The target is a Clostridia protein of the ribosomal protein L7Ae/L30e/S12e/Gadd45 family. The site takes in a helix near its C-terminus, a neighbouring strand and the surrounding loops.

Target sequence: MKSDEVFSILGITQKAGKLISGLDCVERSVNANKVFLIIISKDISENTQKKIKELSTRKNIAMISWGISDELGRAIGKKKRKVIGITDKGIAKEISRRINLLTGVGDID

Starting binder, a nanobody (VHH): EVQLVESGGGVVQPGGSLRLSCAASGFTINNSLMAWYRQAAGIERELIASIFLFGIKRYVDSVKGRFTISRDNSENTMYLQMNSLRAEDTGLYYCARHELDSSGKIYWGQGTLVTVSS

In silico complex, binder last:
């Protein structure tokens, strides 16, 4: 199972209207209790990462770092995106399950 | 800097128990894909358990019902409770952090030795 399956799920999630993107939109939706998983890009600035991590901790919302901003944007049919919010709990759990299944697949030596 | 330090290994009789610890620094364990691997002599490292978001845990069949993976976010530490140990559980146990990107990179601890023998 390859990491590109996660990007495919993000595309499907966007088409289903269950994904929001952009720092301001994600922050507002988190504060409105609509977000179940926050995804940030690896190339996000340290200051923005600290802000999102603080929000994730305060609202007790799961957060992961996945891909770079160009990859995330491409996956959802948009320009570069550094912050994504998943607004469906079932989809958020499926993403977590798929990522967990990647354990033990890669080469170790 | 990412560091993973395992502890709790030792020599135990068949049927016994051990609790392994993995102290993490340089990152927050709560939002990470964390795993325990083991390596027996002459064999590649193999996944035995992993823990991720929403409390989702994964175990290989050979340890299901005997091993429990868990974490303590306040201590930034992951655990492996190993019960009903068997001789075939003997090996070097590694704590691992899986990068959550396309690279598939894995950060490893140094390992802690578990020997199950009478």

Numbering runs sequentially along each chain and follows no antibody scheme. Every structure here, and every gain, loss or tie, is computed rather than measured.

The first trial makes the swaps L53I/F54D in the binder's CDR2, where L53 rests on target A62 and I64, and F54 on target A92, K93 and S96. With L53I/F54D, predicted affinity falls sharply. No reliable pose emerges. Trading a ring for a small charged group probably costs packing, though the two swaps cannot be separated.

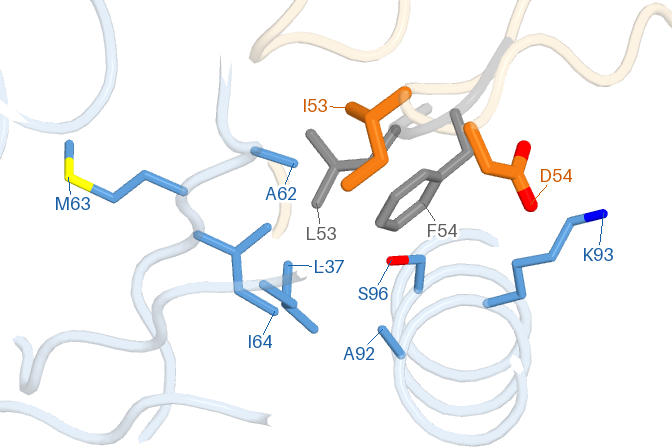
L53I/F54D near target A62, I64, A92, K93 and S96, with old side chains gray, new ones orange and target residues blue. These views use one predicted model apiece and draw its polar contacts as dashes; only those that persist from model to model count as bonds in the text.

F52Q/L100V alters binder F52, which lies against target I64, S96, I99 and N100, and L100 in CDR3, which meets target I64 and W66. Compared with the current lead, still the starting design, the pair is predicted to reduce affinity greatly. The binder cannot be placed with confidence, perhaps because both swaps withdraw nonpolar surface from around target I64.

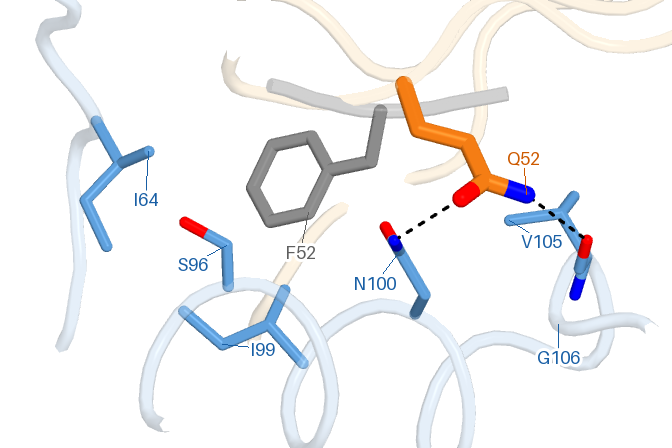
F52Q beside target I64, S96, I99 and N100.

F54L changes only the binder ring that covers target A92, K93 and S96. In this variant, the modelled association is weaker than in the current lead. Leucine keeps target A92 and K93 and adds A62, but gives up S96. A flat ring seems to cover this part of the helix better than a branched chain.

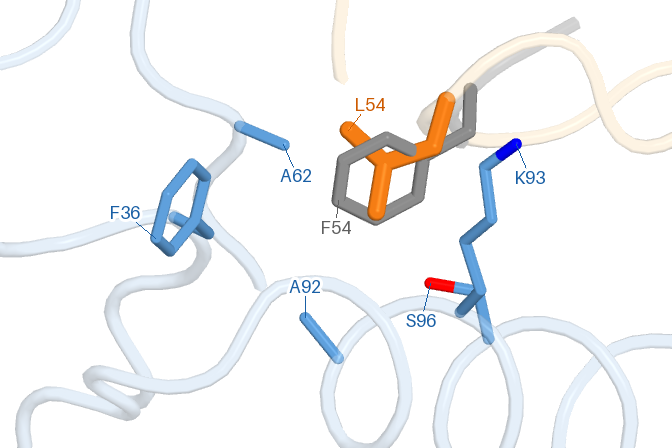
F54L among target F36, A62, A92, K93 and S96.

R58I/H98Q replaces binder R58 in CDR2, which hydrogen-bonds to target T103 and the backbone of L101, and H98 in CDR3, which leans on the same threonine. One would expect the variant to bind far more weakly than the current lead. Its pose is uncertain; disturbing both contacts with this target loop may be the cause.

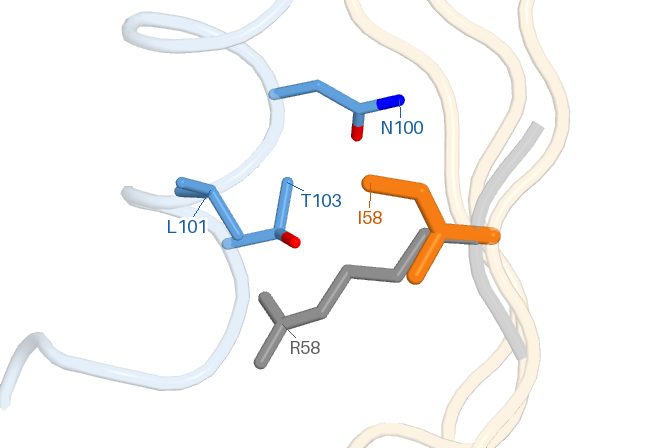
R58I, laid onto the earlier design's pose, near target N100, L101 and T103.

F52T shortens the binder side chain that spans target I64, S96, I99 and N100. The computed affinity conferred by F52T trails that of the current lead by a wide margin. No dependable pose remains. This swap stands alone, so the loss belongs to position 52, where threonine is probably unable to bridge strand and helix as the ring does.

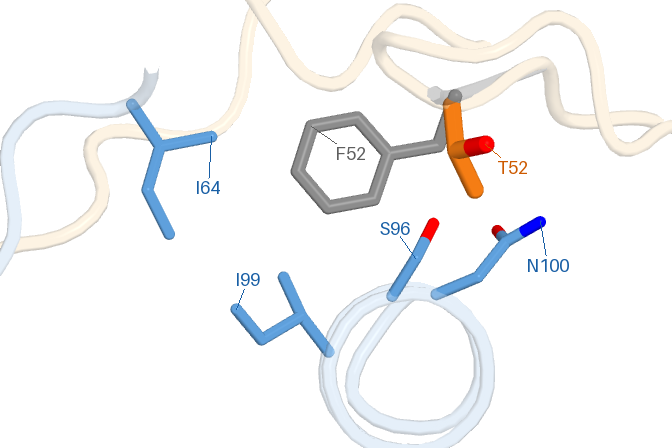
F52T, laid onto the earlier design's pose, with target I64, S96, I99 and N100.

R58H/D101F changes the binder arginine that holds target L101 and T103, and a CDR3 aspartate lying against target K42. With these swaps, predicted affinity falls. The pose shifts: binder H58 only grazes target N100 and L101, while binder F101 settles on target K53 and M63. The new packing apparently fails to repay the lost hydrogen bonds, including one from binder S50 to target N100.

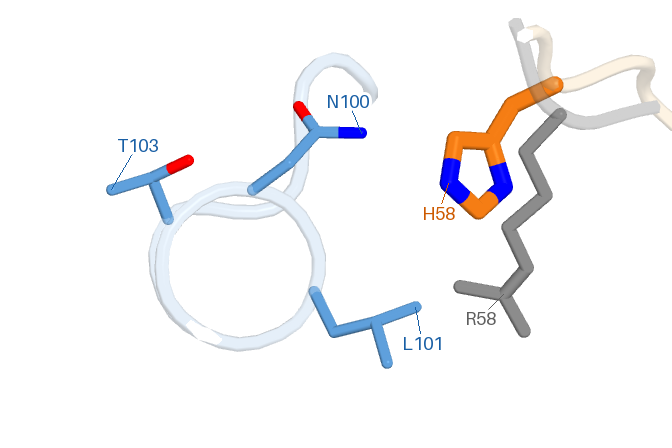
R58H next to target N100, L101 and T103.

I106L alters a CDR3 residue that has no lasting contact with the target. Compared with the current lead, it is predicted to enhance affinity, and it is carried forward. The leucine makes no persistent contact either, so the contacts do not explain the gain.

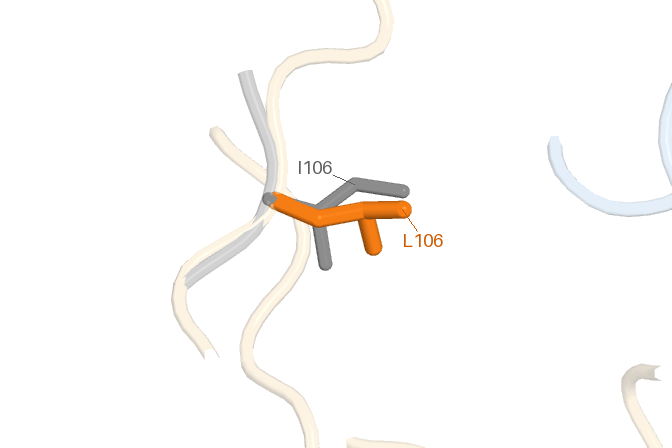
I106L, with the old binder laid onto the new pose and no target residue close enough to draw.

L53F/L100Y puts rings in place of two binder leucines, which now touch target A62 and I64 respectively. In this variant, predicted binding is weaker than in the current lead. Binder F53 covers target A62, M63 and I64, while binder Y100 keeps target I64, hydrogen-bonds to T103 and pairs backbones with S65. However, the pose moves, and binder L33 and S50 both let go of target N100. Bulkier groups may win local contacts at the expense of the wider fit.

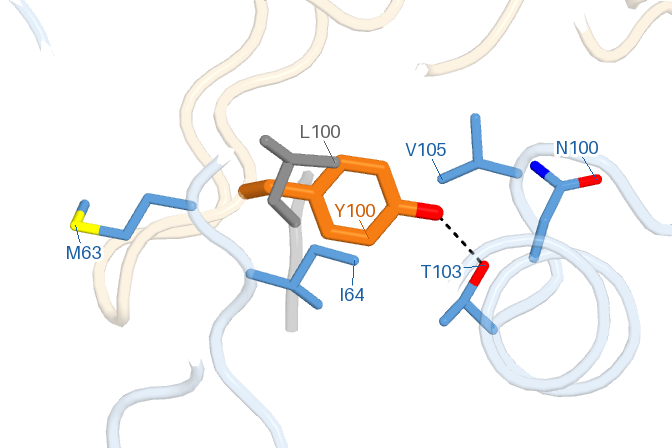
L100Y with target M63, I64, N100, T103 and V105.

S102Y enlarges a CDR3 serine that has no regular partner on the target. One would expect this variant to bind more weakly than the current lead. The tyrosine reaches target K42 and I44, but the binder shifts, and its L33 and S50 again lose target N100. Making room for the ring plausibly costs more than it returns.

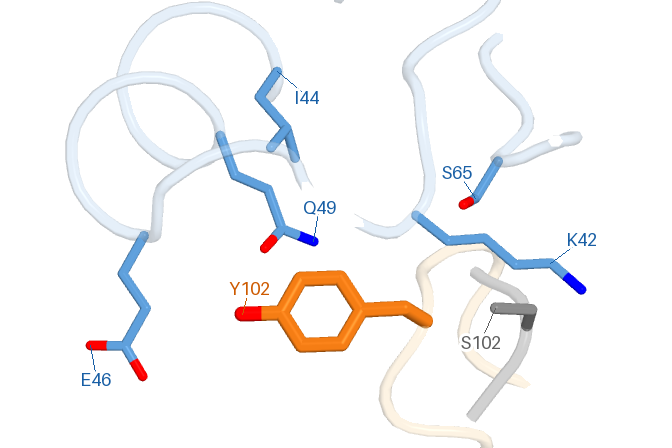
S102Y near target K42, I44 and Q49, with the old binder laid onto the new pose.

F52K puts a charge where the binder's ring meets target S96, I99 and N100. The predicted affinity conferred by F52K lies far below that of the current lead. No convincing pose is found, and lysine is likely a poor substitute for a broad nonpolar face.

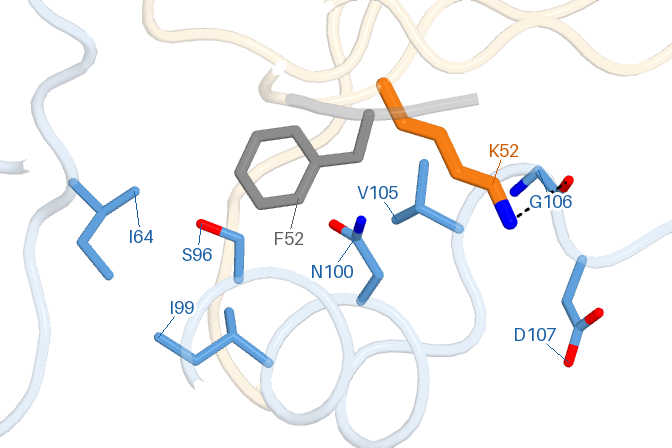
F52K amid target I64, S96, I99 and N100.

F52N/S102F replaces that same binder ring with an amide and gives the unengaged CDR3 serine a ring instead. With F52N/S102F, computed affinity drops steeply. The binder's placement is unresolved. The result fits the other losses of F52, although S102F may contribute.

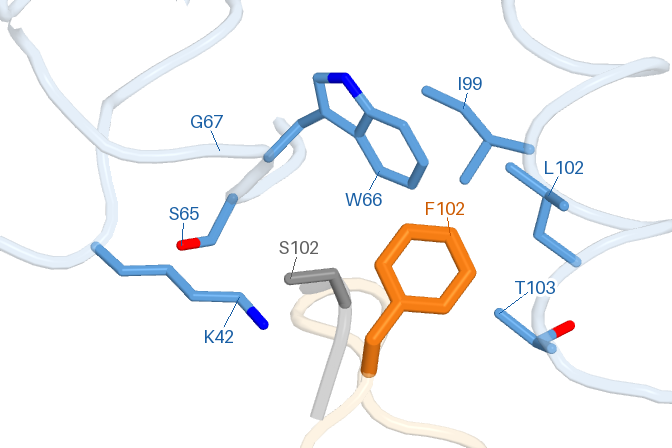
S102F near target K42, S65, W66 and T103.

I56L/H98R changes binder I56 in CDR2, which touches target R97 and hydrogen-bonds through its backbone to target N100, and binder H98, which rests on target T103. Compared with the current lead, the pair is predicted to enhance affinity greatly, and both swaps are kept. Binder L56 lies along target S96 and R97, and binder R98 reaches target I108. The pose shifts, bringing binder L33 and A35 onto target V105. Better engagement of the target's C-terminal end may explain the gain, but neither swap can be credited alone. The bond from binder S50 to target N100 disappears here too, so it is evidently dispensable.

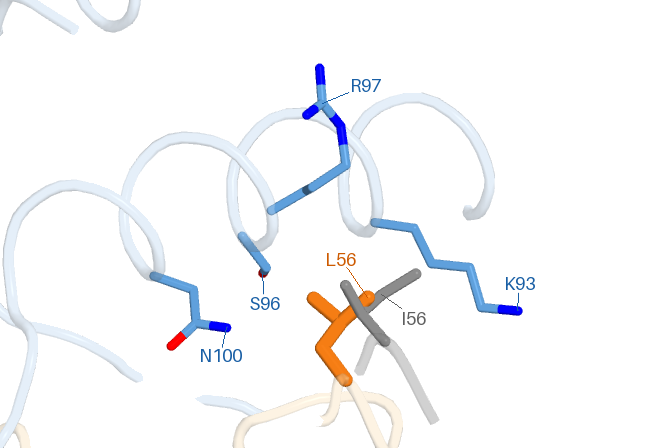
I56L alongside target K93, S96, R97 and N100.

L53I/D101N alters binder L53, on target A62 and I64, and binder D101, which now touches target Q49 and forms a salt bridge with K53. In this variant, the modelled association is much weaker than in the current lead. Binder I53 trades target I64 for S96, and binder N101 has no stable contact. Losing the charge pair, the strand packing or both could account for the decline.

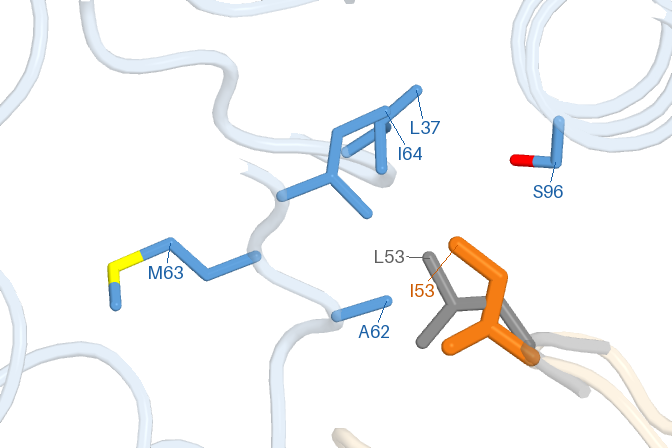
L53I with target L37, A62, I64 and S96.

L33N/S102T changes binder L33 in CDR1, which sits on target V105, and binder S102, which now touches target K42 and hydrogen-bonds to Q49. One would expect weaker binding than with the current lead. Threonine preserves the serine's contacts, whereas asparagine merely brushes target N100, and binder A35 and Y37 also leave target V105. The breakup of this nonpolar cluster is the likelier cause, though it is not isolated.

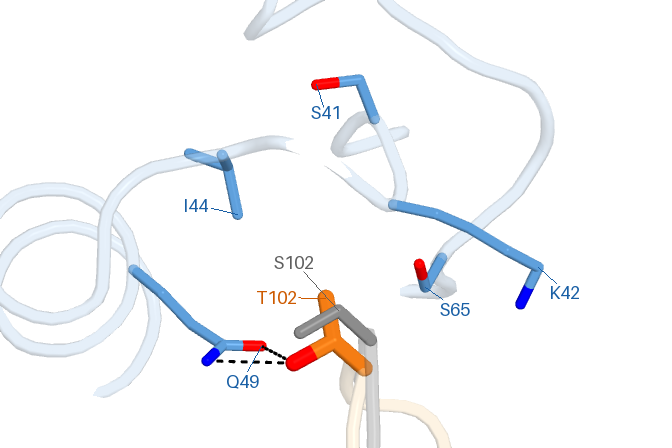
S102T beside target K42, I44, Q49 and S65.

R58K/S102P replaces binder R58, now bonded to the backbone of target N100, and the serine that holds target K42 and Q49. The predicted affinity conferred by the pair about equals that of the current lead, which stays in place. Lysine keeps the backbone bond, and proline fits against target K42, Q49 and S65. That packing, with a new hydrogen bond from binder D101 to target Q49, may offset the serine's lost bonds.

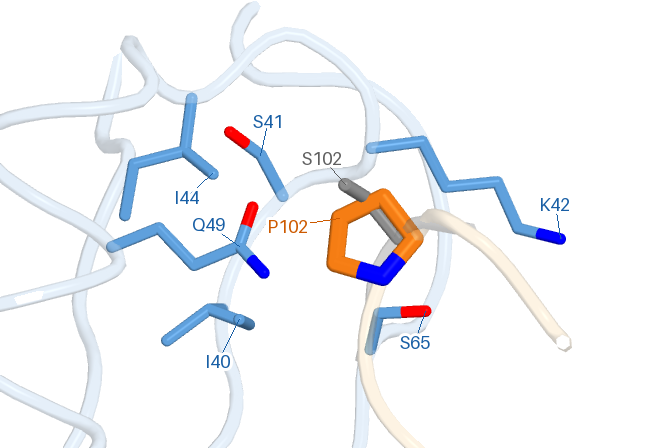
S102P among target K42, I44, Q49 and S65.

F54T removes the binder ring that now covers target A62, A92, K93 and S96. With F54T, predicted affinity falls a long way. No trustworthy pose results. Beside the milder loss with leucine, this suggests that the patch needs a large hydrophobic partner.

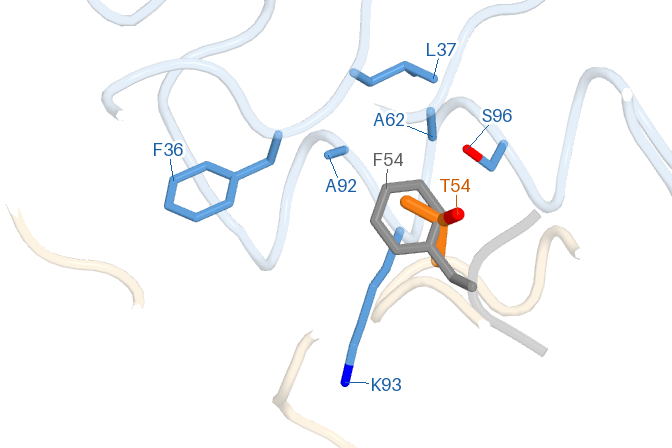
F54T near target A62, A92, K93 and S96.

L33T/R98Q shortens the binder side chains that meet target V105 and I108 respectively. Compared with the current lead, it is predicted to reduce affinity severely. Binder T33 still touches target V105, but binder Q98 loses target I108 and only skims G104 to G106, while binder F52 slips off target I64 and S96. Arginine's reach may help to hold the pose, although either swap could be responsible.

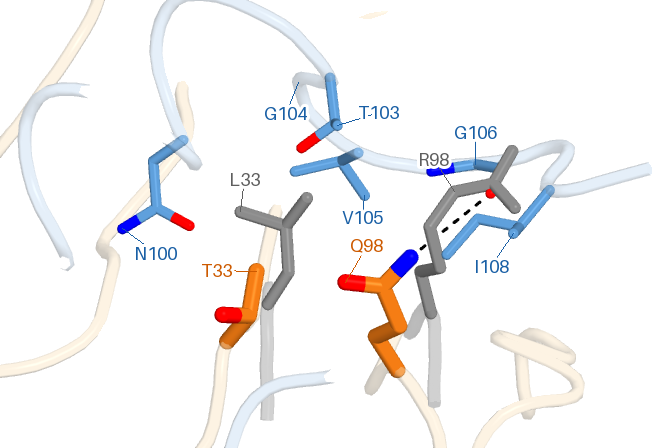
L33T/R98Q with target G104, V105, G106 and I108.

The best design overall carries I56L/H98R/I106L and is predicted to bind far more tightly than the starting nanobody, with a confidently modelled interface.

Final sequence: EVQLVESGGGVVQPGGSLRLSCAASGFTINNSLMAWYRQAAGIERELIASIFLFGLKRYVDSVKGRFTISRDNSENTMYLQMNSLRAEDTGLYYCARRELDSSGKLYWGQGTLVTVSS

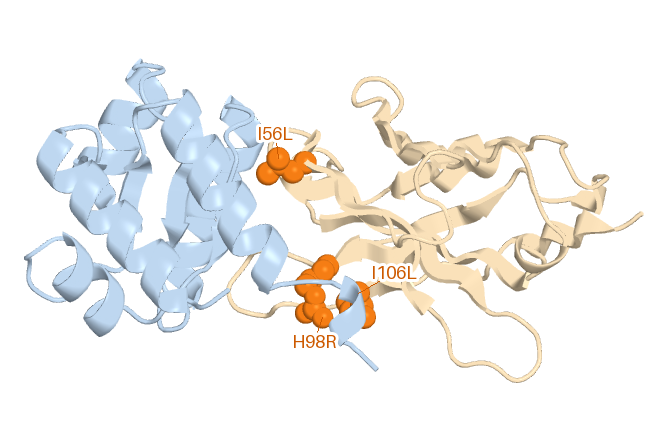
The whole final complex, with the target pale blue, the binder pale orange and the side chains that differ from the start as orange spheres.

The predictions favor a hydrophobic CDR2 spread across the target's strand and helix, with phenylalanines at binder positions 52 and 54 and leucines at 53 and 56. At the target's C-terminal end, they favor binder L33 against V105, and a long R98 together with L106 against I108. The polar edge suits acidic binder residues, E99 and D101, paired with target K53. Binder position 58 appears to suit a long hydrogen-bond donor, arginine or lysine, and position 102 a compact side chain. The predictions argue most clearly against smaller or polar replacements for F52 and F54. Variants that add aromatic bulk at binder positions 53 or 100 to 102 also fare poorly, even when the new ring finds contacts of its own.